# Tuning a minibinder against cellulose synthase

The target was cellulose synthase from Sphingomonadaceae, possibly a single domain of it: MIQAPLHEAFGGTRSPGVPLLLSEVVAELADAASAQQIAGFGFALGQRLASRVRLDQVNGLDDLESQLNRLWSDLDLGRCRLHADDTALVVEHDPGLLPPDTLSPAARPFLLELVRGTFDACFRALGSAAAIHTSATWQDRIIEVRHGH

The starting design was a 64-residue minibinder: MKKKKKLTKESVEIIRRLVDIALDLIEEEREGKEDGERSKELLKELREDFREVLQEFVDEQERQ

Predicted structure:
């Protein structure tokens, strides 16, 4: 029986490398680093990831979303949706973690700041002014990023 | 003050090895996918990005 591939909807096998990166690497950092330092590490790494996103031909939110989702898919770090409201560009980033993939207390802020750093740098590269703020919060299993006032 | 913790050289090497293993595992999983070559190139670059960020982290700790 041949069914349509469901793999892109996160129904397939997750790479064991993702929990290793998000939990074990962060746990080793946490032995010697404060939560603030781990958050800073995540943010800086996210900014580096943003340099790998092809932004030179982005013409609107759908193009940007597509390019960012290529990045997230290549890293097995989930999927995002972008929209604008009256005050901000809004990102809803689902890291694709299934219930058995529990993040440690140190890994949650690391992942949050990794995602925030990625989007902050992307928006800067697209010409956003330095005064416009990028924030991120966990909304249950989704990271909400807001770029605006 | 005495509350500050610093990464030892041994811890830095452990982190580097864990990152290498983690990225290799992601690369292996993605090779079975349509865009595996793009993922392979990204992961090669990310390995170096991670090492650079880790080195800046270590350098900052040494300044304290």
């Amino acid at each position: 029986m041949i069914q349509a591939p469901l793999h892109e909807a996160f129904g397939g096998t997750r790479s064991p490398g993702v929990p290793l990166l998000l939990s074990e690497v962060v746990a080793e950092l946490a032995d010697a680093a404060s939560a603030q330092q781990i958050a800073g590490f995540g943010f800086a790494l996210g900014q580096r990831l943003a340099s790998r996103v092809r932004l030179d031909q982005v013409n609107g939110l759908d193009d940007l979303e597509s390019q960012l989702n290529r990045l997230w898919s290549d890293l097995d770090l989930g999927r995002c949706r972008l929209h604008a409201d009256d005050t901000a560009l809004v990102v809803e980033h689902d890291p694709g973690l299934l219930p058995p993939d529990t993040l440690s207390p140190a890994a949650r802020p690391f992942l949050l700041e990794l995602v925030r750093g990625t989007f902050d740098a992307c928006f800067r590269a697209l010409g956003s002014a330095a005064a416009i703020h990028t924030s991120a919060t966990w909304q249950d299993r989704i990271i909400e990023v807001r770029h605006g006032h | 003050m005495k509350k500050k913790k610093k990464l030892t050289k041994e811890s830095v090497e452990i982190i580097r090895r864990l990152v290498d293993i983690a990225l290799d595992l992601i690369e292996e999983e993605r090779e079975g996918k349509e865009d595996g070559e793009r993922s392979k190139e990204l992961l090669k670059e990310l390995r170096e990005d991670f090492r650079e960020v880790l080195q800046e982290f270590v350098d900052e700790q040494e300044r304290q």

Two binder helices lay across a largely helical site. The first followed the target from the loop at S15 to L29, and the second crossed target F41, L45 and L49. Around this hydrophobic surface sat charged target residues, including R48, R52 and D74.

All structures and binding outcomes here came from a structure prediction model, not from experiments. Each candidate was compared with its parent, the best design at that point, and its swaps were kept only if it became the new parent.

## 1. Positions 15 and 50

Swapping I to Y at position 15 and F to V at position 50 made the design much less likely to bind, by the model. Binder I15 had touched target E28 and L29, while F50 had rested against target V25, F41 and L45. The candidate could not be placed reliably. Crowding by tyrosine and a gap left by valine were both plausible causes.

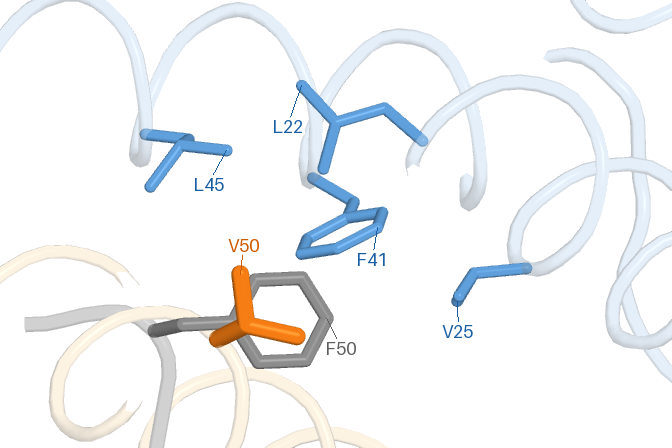
F to V at position 50 beside target L22, V25, F41 and L45, with the old side chain gray, the new one orange and target residues blue. Dashes in these pictures mark polar contacts in a single prediction; some don't hold up in repeat predictions, and the text doesn't count them.

## 2. Position 45

With E to D at position 45, the model rated binding much less likely. Binder E45, on the second helix, had formed a salt bridge with target R52, and no dependable pose emerged after the swap. Aspartate keeps the charge but is one carbon shorter, so reach may have mattered in this parent.

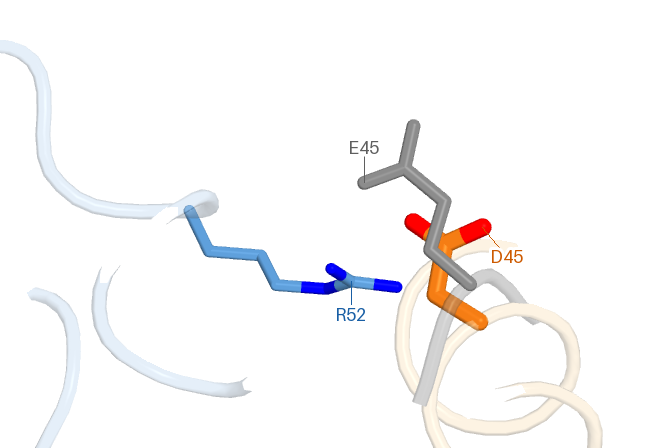
E to D at position 45 beside target R52.

## 3. Position 5

A swap of K to E at position 5 left the candidate less likely to bind, by the model. In the binder's opening loop, K5 had leaned on target D31 and A32, whereas glutamate only grazed target A32 and Q37. A negative charge may have been unwelcome beside the target's acidic D31.

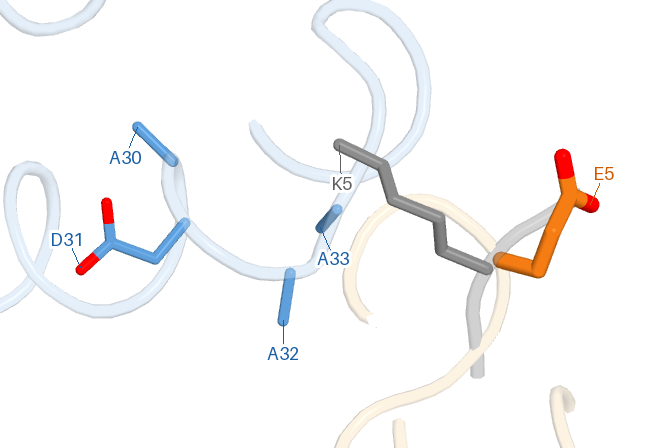
K to E at position 5 near target A30, D31, A32 and A33.

## 4. Position 45

Predicted binding became much less likely after E to T at position 45. Threonine hardly reached target R52, and the salt bridge was gone, as was a backbone hydrogen bond from binder L25 to target S15. A short, neutral side chain was probably a poor partner for the positive arginine.

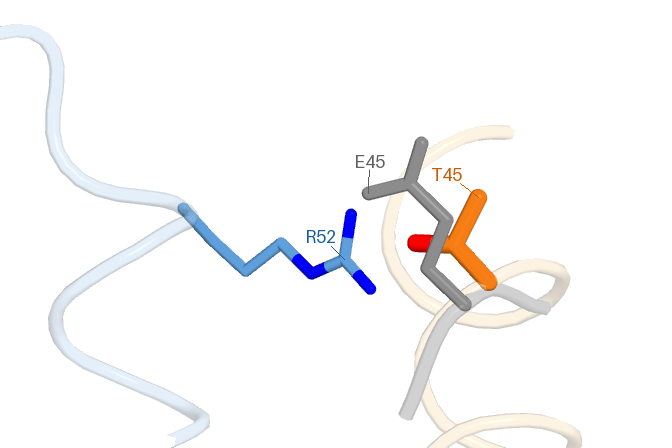
E to T at position 45 beside target R52.

## 5. Positions 7 and 42

This candidate combined L to W at position 7 with L to Y at position 42 and was much less likely to bind, by the model. Binder L7 had touched target A32, and L42 had nestled among target R52, L71, D74 and L75. The new pose was too uncertain to interpret, though either ring might have been too bulky.

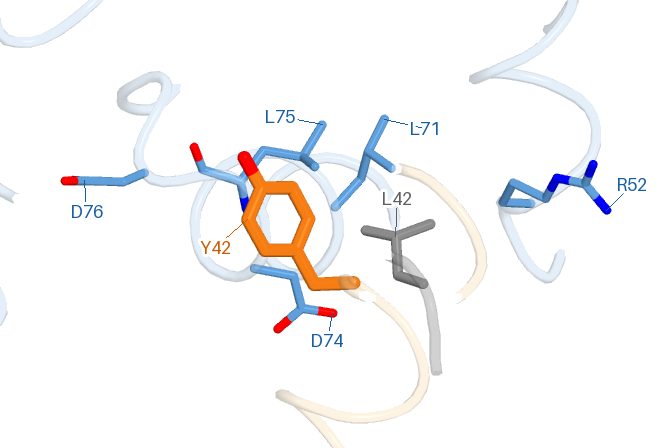
L to Y at position 42, overlaid on the parent's pose, with target R52, L71, D74 and L75.

## 6. Position 5

Changing K to Y at position 5 made binding much less likely in the prediction. Tyrosine lay against target A33 and S34 instead of D31 and A32, and binder V19 and A22 lost contacts on the first helix. Like glutamate, it removed a positive charge near target D31, which may explain both results.

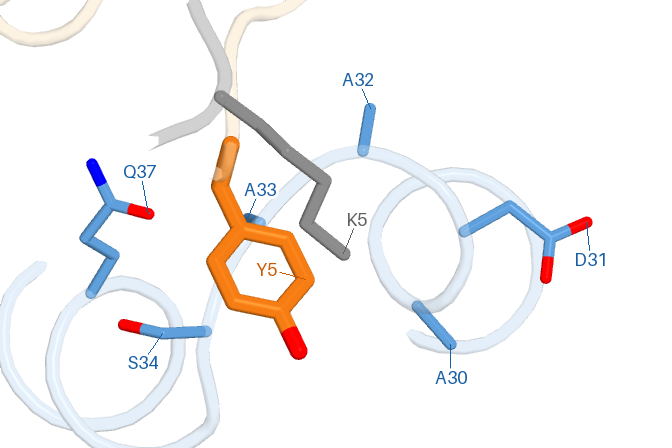
K to Y at position 5 near target D31, A32, A33 and S34.

## 7. Position 15

The model judged the candidate with I to L at position 15 much less likely to bind. Leucine still met target E28 and L29 and added V25, but binder V19 lost its own contact with that valine. Different branching may have shifted the first helix, although the contacts did not explain so large a drop.

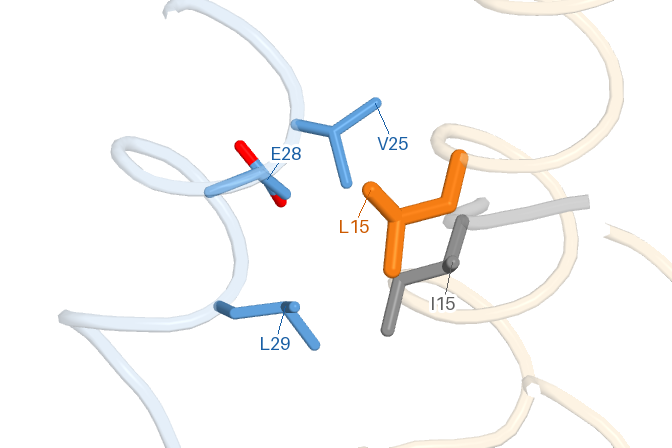
I to L at position 15 against target V25, E28 and L29.

## 8. Positions 30 and 49

Together, R to M at position 30 and D to N at position 49 made the design much less likely to bind, by the model. Binder R30 had hydrogen-bonded to target S73, while D49 had touched target R48 and formed a salt bridge with R52. No trustworthy pose remained. Both swaps removed a charge from a polar contact, so either could have been responsible.

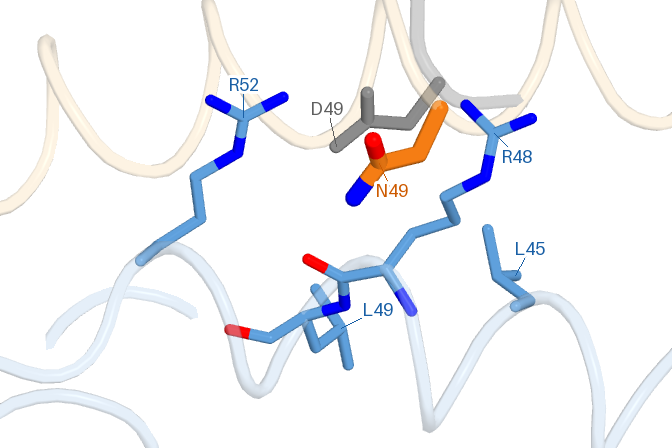
D to N at position 49, overlaid on the parent's pose, with target L45, R48, L49 and R52.

## 9. Positions 25 and 42

Together, L to E at position 25 and L to M at position 42 made the design more likely to bind, by the model. Binder L25 had lain against target P16 and G17, with a backbone hydrogen bond to S15. Glutamate touched and hydrogen-bonded to that serine alone. Binder M42 kept leucine's contacts with target R52, L71 and D74, but not L75.

A polar residue may have suited the target's loop, or flexible methionine may have fitted its mixed surroundings; neither swap was tested alone. This candidate became the parent.

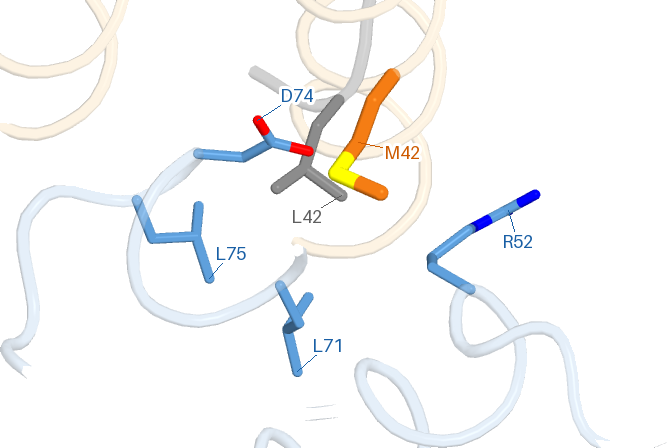
L to M at position 42 among target R52, L71, D74 and L75.

## 10. Position 46

After L to F at position 46, the model rated binding more likely. Leucine had touched target L49 and L75 in the parent, and phenylalanine kept both while reaching target L21 and L45. The larger ring probably filled the hydrophobic space between the target's helices more completely. This candidate became the parent.

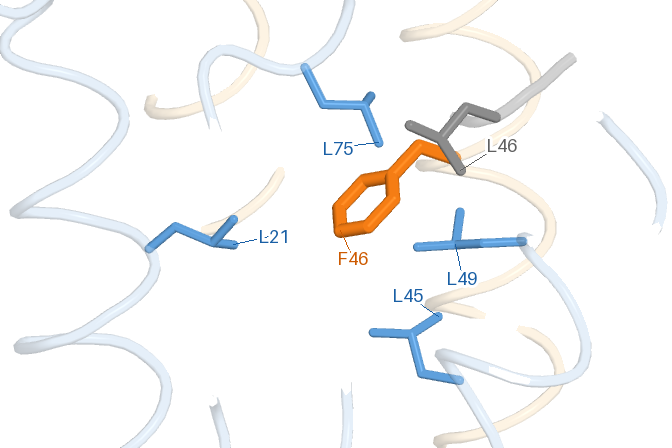
L to F at position 46 among target L21, L45, L49 and L75.

## 11. Position 14

Swapping I to F at position 14 left the design about as likely to bind, by the model. Both side chains, on the first helix, rested against target E28. A charged neighbor presumably offered little reward for extra hydrophobic surface, and the parent kept isoleucine.

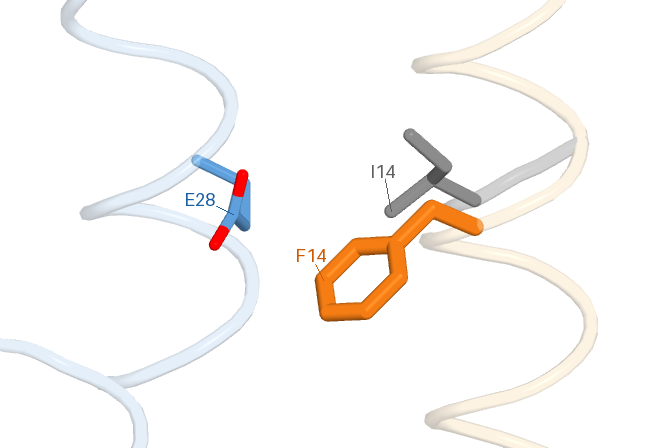
I to F at position 14 beside target E28.

## 12. Position 26

The candidate with I to V at position 26 was predicted to be less likely to bind. Isoleucine had pressed against target G17 and V18, whereas valine only brushed G17 and D76. Losing one carbon apparently left this part of the first helix short of the surface.

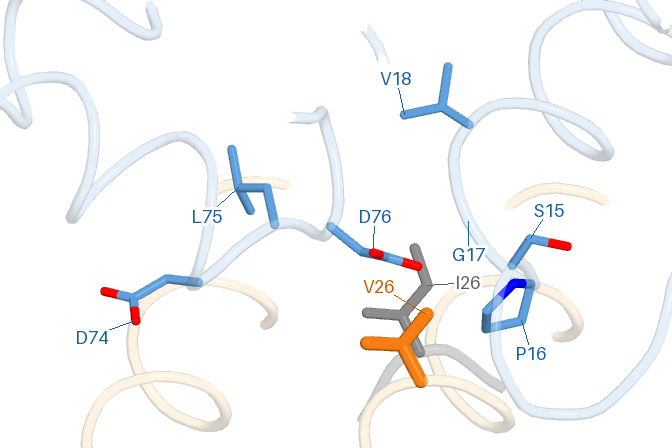
I to V at position 26 near target G17, V18 and D76.

## 13. Positions 39 and 61

Pairing S to K at position 39 with Q to N at position 61 made binding less likely, by the model. Lysine still touched target D74 but lacked serine's hydrogen bond to its backbone. The shorter asparagine lost glutamine's hydrogen bond to the backbone of target A32. Either loss, at opposite ends of the second helix, could have mattered.

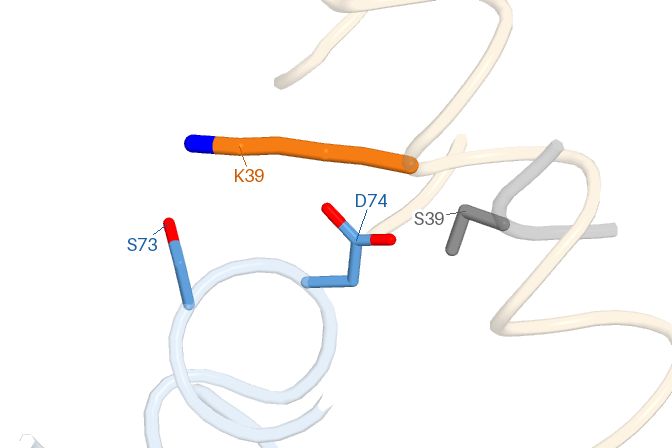
S to K at position 39 beside target S73 and D74.

## 14. Position 54

Changing L to F at position 54 made binding more likely in the prediction. Both residues sat against target F41, but a second aromatic ring may have offered it a broader surface. Elsewhere, binder R30 gained a hydrogen bond to the backbone of target D74. This candidate became the parent.

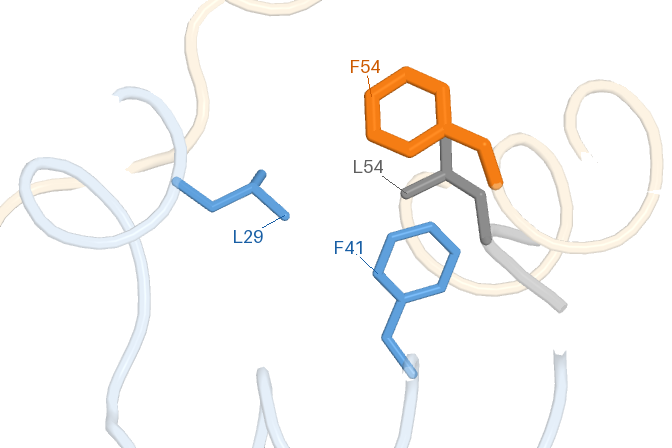
L to F at position 54 near target L29 and F41.

## 15. Position 54

With F to A at position 54, the design was much less likely to bind, by the model. Alanine still touched target F41, but binder F50 lost target L22 and binder F57 lost target L29. Taken with the leucine result, this suggested that bulk here supported the surrounding packing.

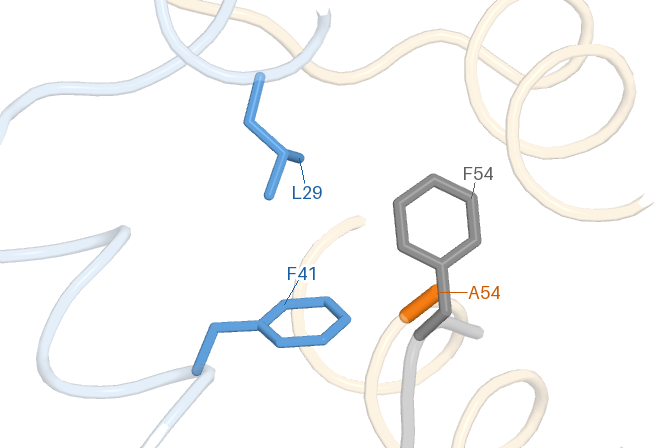
F to A at position 54 near target L29 and F41.

## 16. Position 57

The model found binding about equally likely after F to L at position 57. Leucine preserved the contacts with target L29, Q37 and F41, so an aromatic ring seemed unnecessary at this end of the second helix. The parent stayed unchanged.

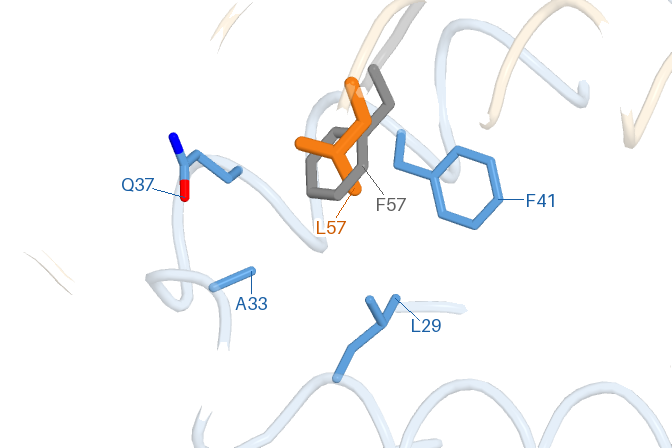
F to L at position 57 among target L29, A33, Q37 and F41.

## 17. Positions 38 and 43

This candidate carried R to N at position 38 and L to H at position 43 and was less likely to bind, by the model. Asparagine removed a like-charge pairing with target R70, but also the salt bridge to target D74. Histidine hydrogen-bonded to that aspartate's backbone, where leucine had made little contact. The lost bridge may have outweighed the gains, though the swaps were not separated.

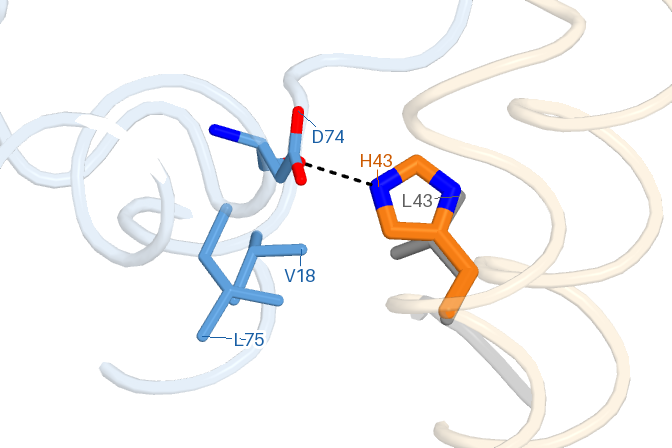
L to H at position 43 near target V18, D74 and L75.

## 18. Position 45

Made in the current parent, E to D at position 45 left predicted binding about as likely as before. Aspartate kept both the packing and the salt bridge with target R52. The same swap had been very costly in the starting design, so the intervening changes may have steadied the interface enough to tolerate a shorter acid. The parent kept glutamate.

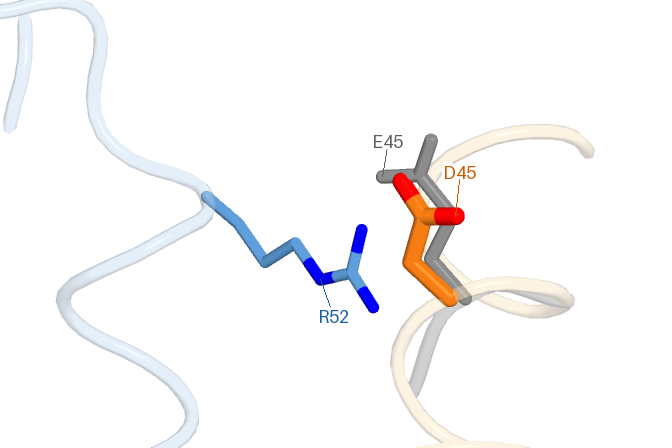
E to D at position 45 beside target R52.

## 19. Positions 4 and 19

Swapping K to V at position 4 and V to Q at position 19 made the design much less likely to bind, by the model. Neither residue at position 4, in the opening loop, made a lasting target contact. Binder V19 had rested on target L21, which glutamine scarcely reached, and binder Q61 lost its hydrogen bond to target Q37. A polar group facing leucine was a plausible cause, but position 4 could not be excluded.

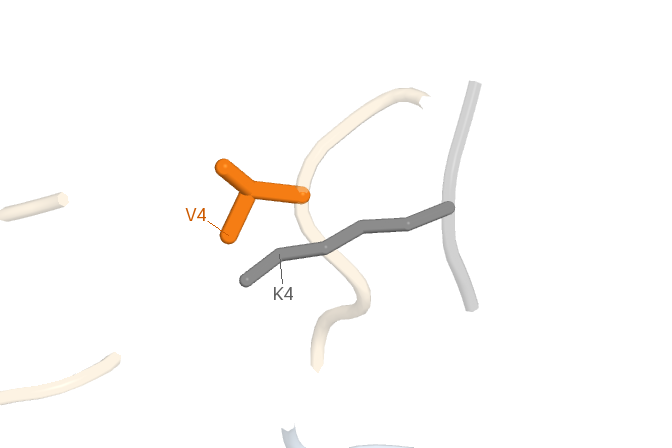
K to V at position 4, with the parent overlaid on the candidate's pose.

## What this target wants from a binder

The best design was candidate 14: MKKKKKLTKESVEIIRRLVDIALDEIEEEREGKEDGERSKEMLKEFREDFREVFQEFVDEQERQ

It carried L to E at position 25, L to M at position 42, and L to F at positions 46 and 54. By the model, it was much more likely to bind than the starting design.

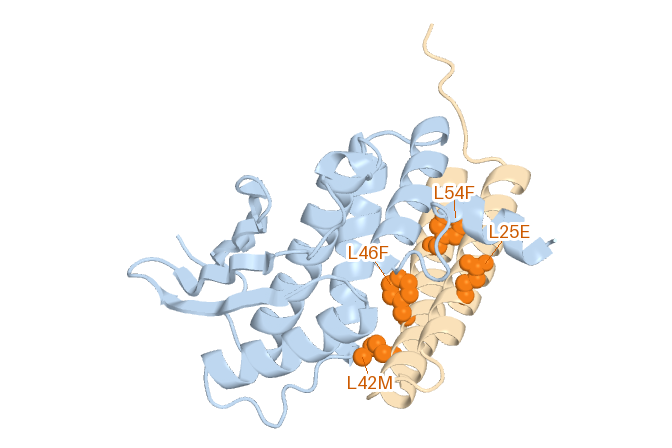
The final complex, with the target pale blue, the binder pale orange and side chains that differ from the start as orange spheres.

The predictions favored a bulky hydrophobic face on the second helix. Binder F46 met target V18, L49 and L75, while binder F50, V53 and F54 gathered around target F41. Position 57 accepted leucine or phenylalanine. On the first helix, isoleucine was preferred at 15 and 26, and V19 supplied a nonpolar contact with target L21. Binder E25 and M42 were favored as a pair.

Around that core, the favored design matched the target's charges. Acids at binder positions 45, 49, 52 and 56 faced target R48 and R52, while binder R30 and R38 paired with target D76 and D74, respectively. Binder S39 and Q61 added hydrogen bonds, and lysine fared best at position 5.

The predictions argued against shrinking positions 26 or 54, changing the branching at 15, or replacing the acid at 45 with a short neutral residue. They also favored retesting conservative swaps as a design changes, since aspartate at 45 was costly in one parent and tolerated in another.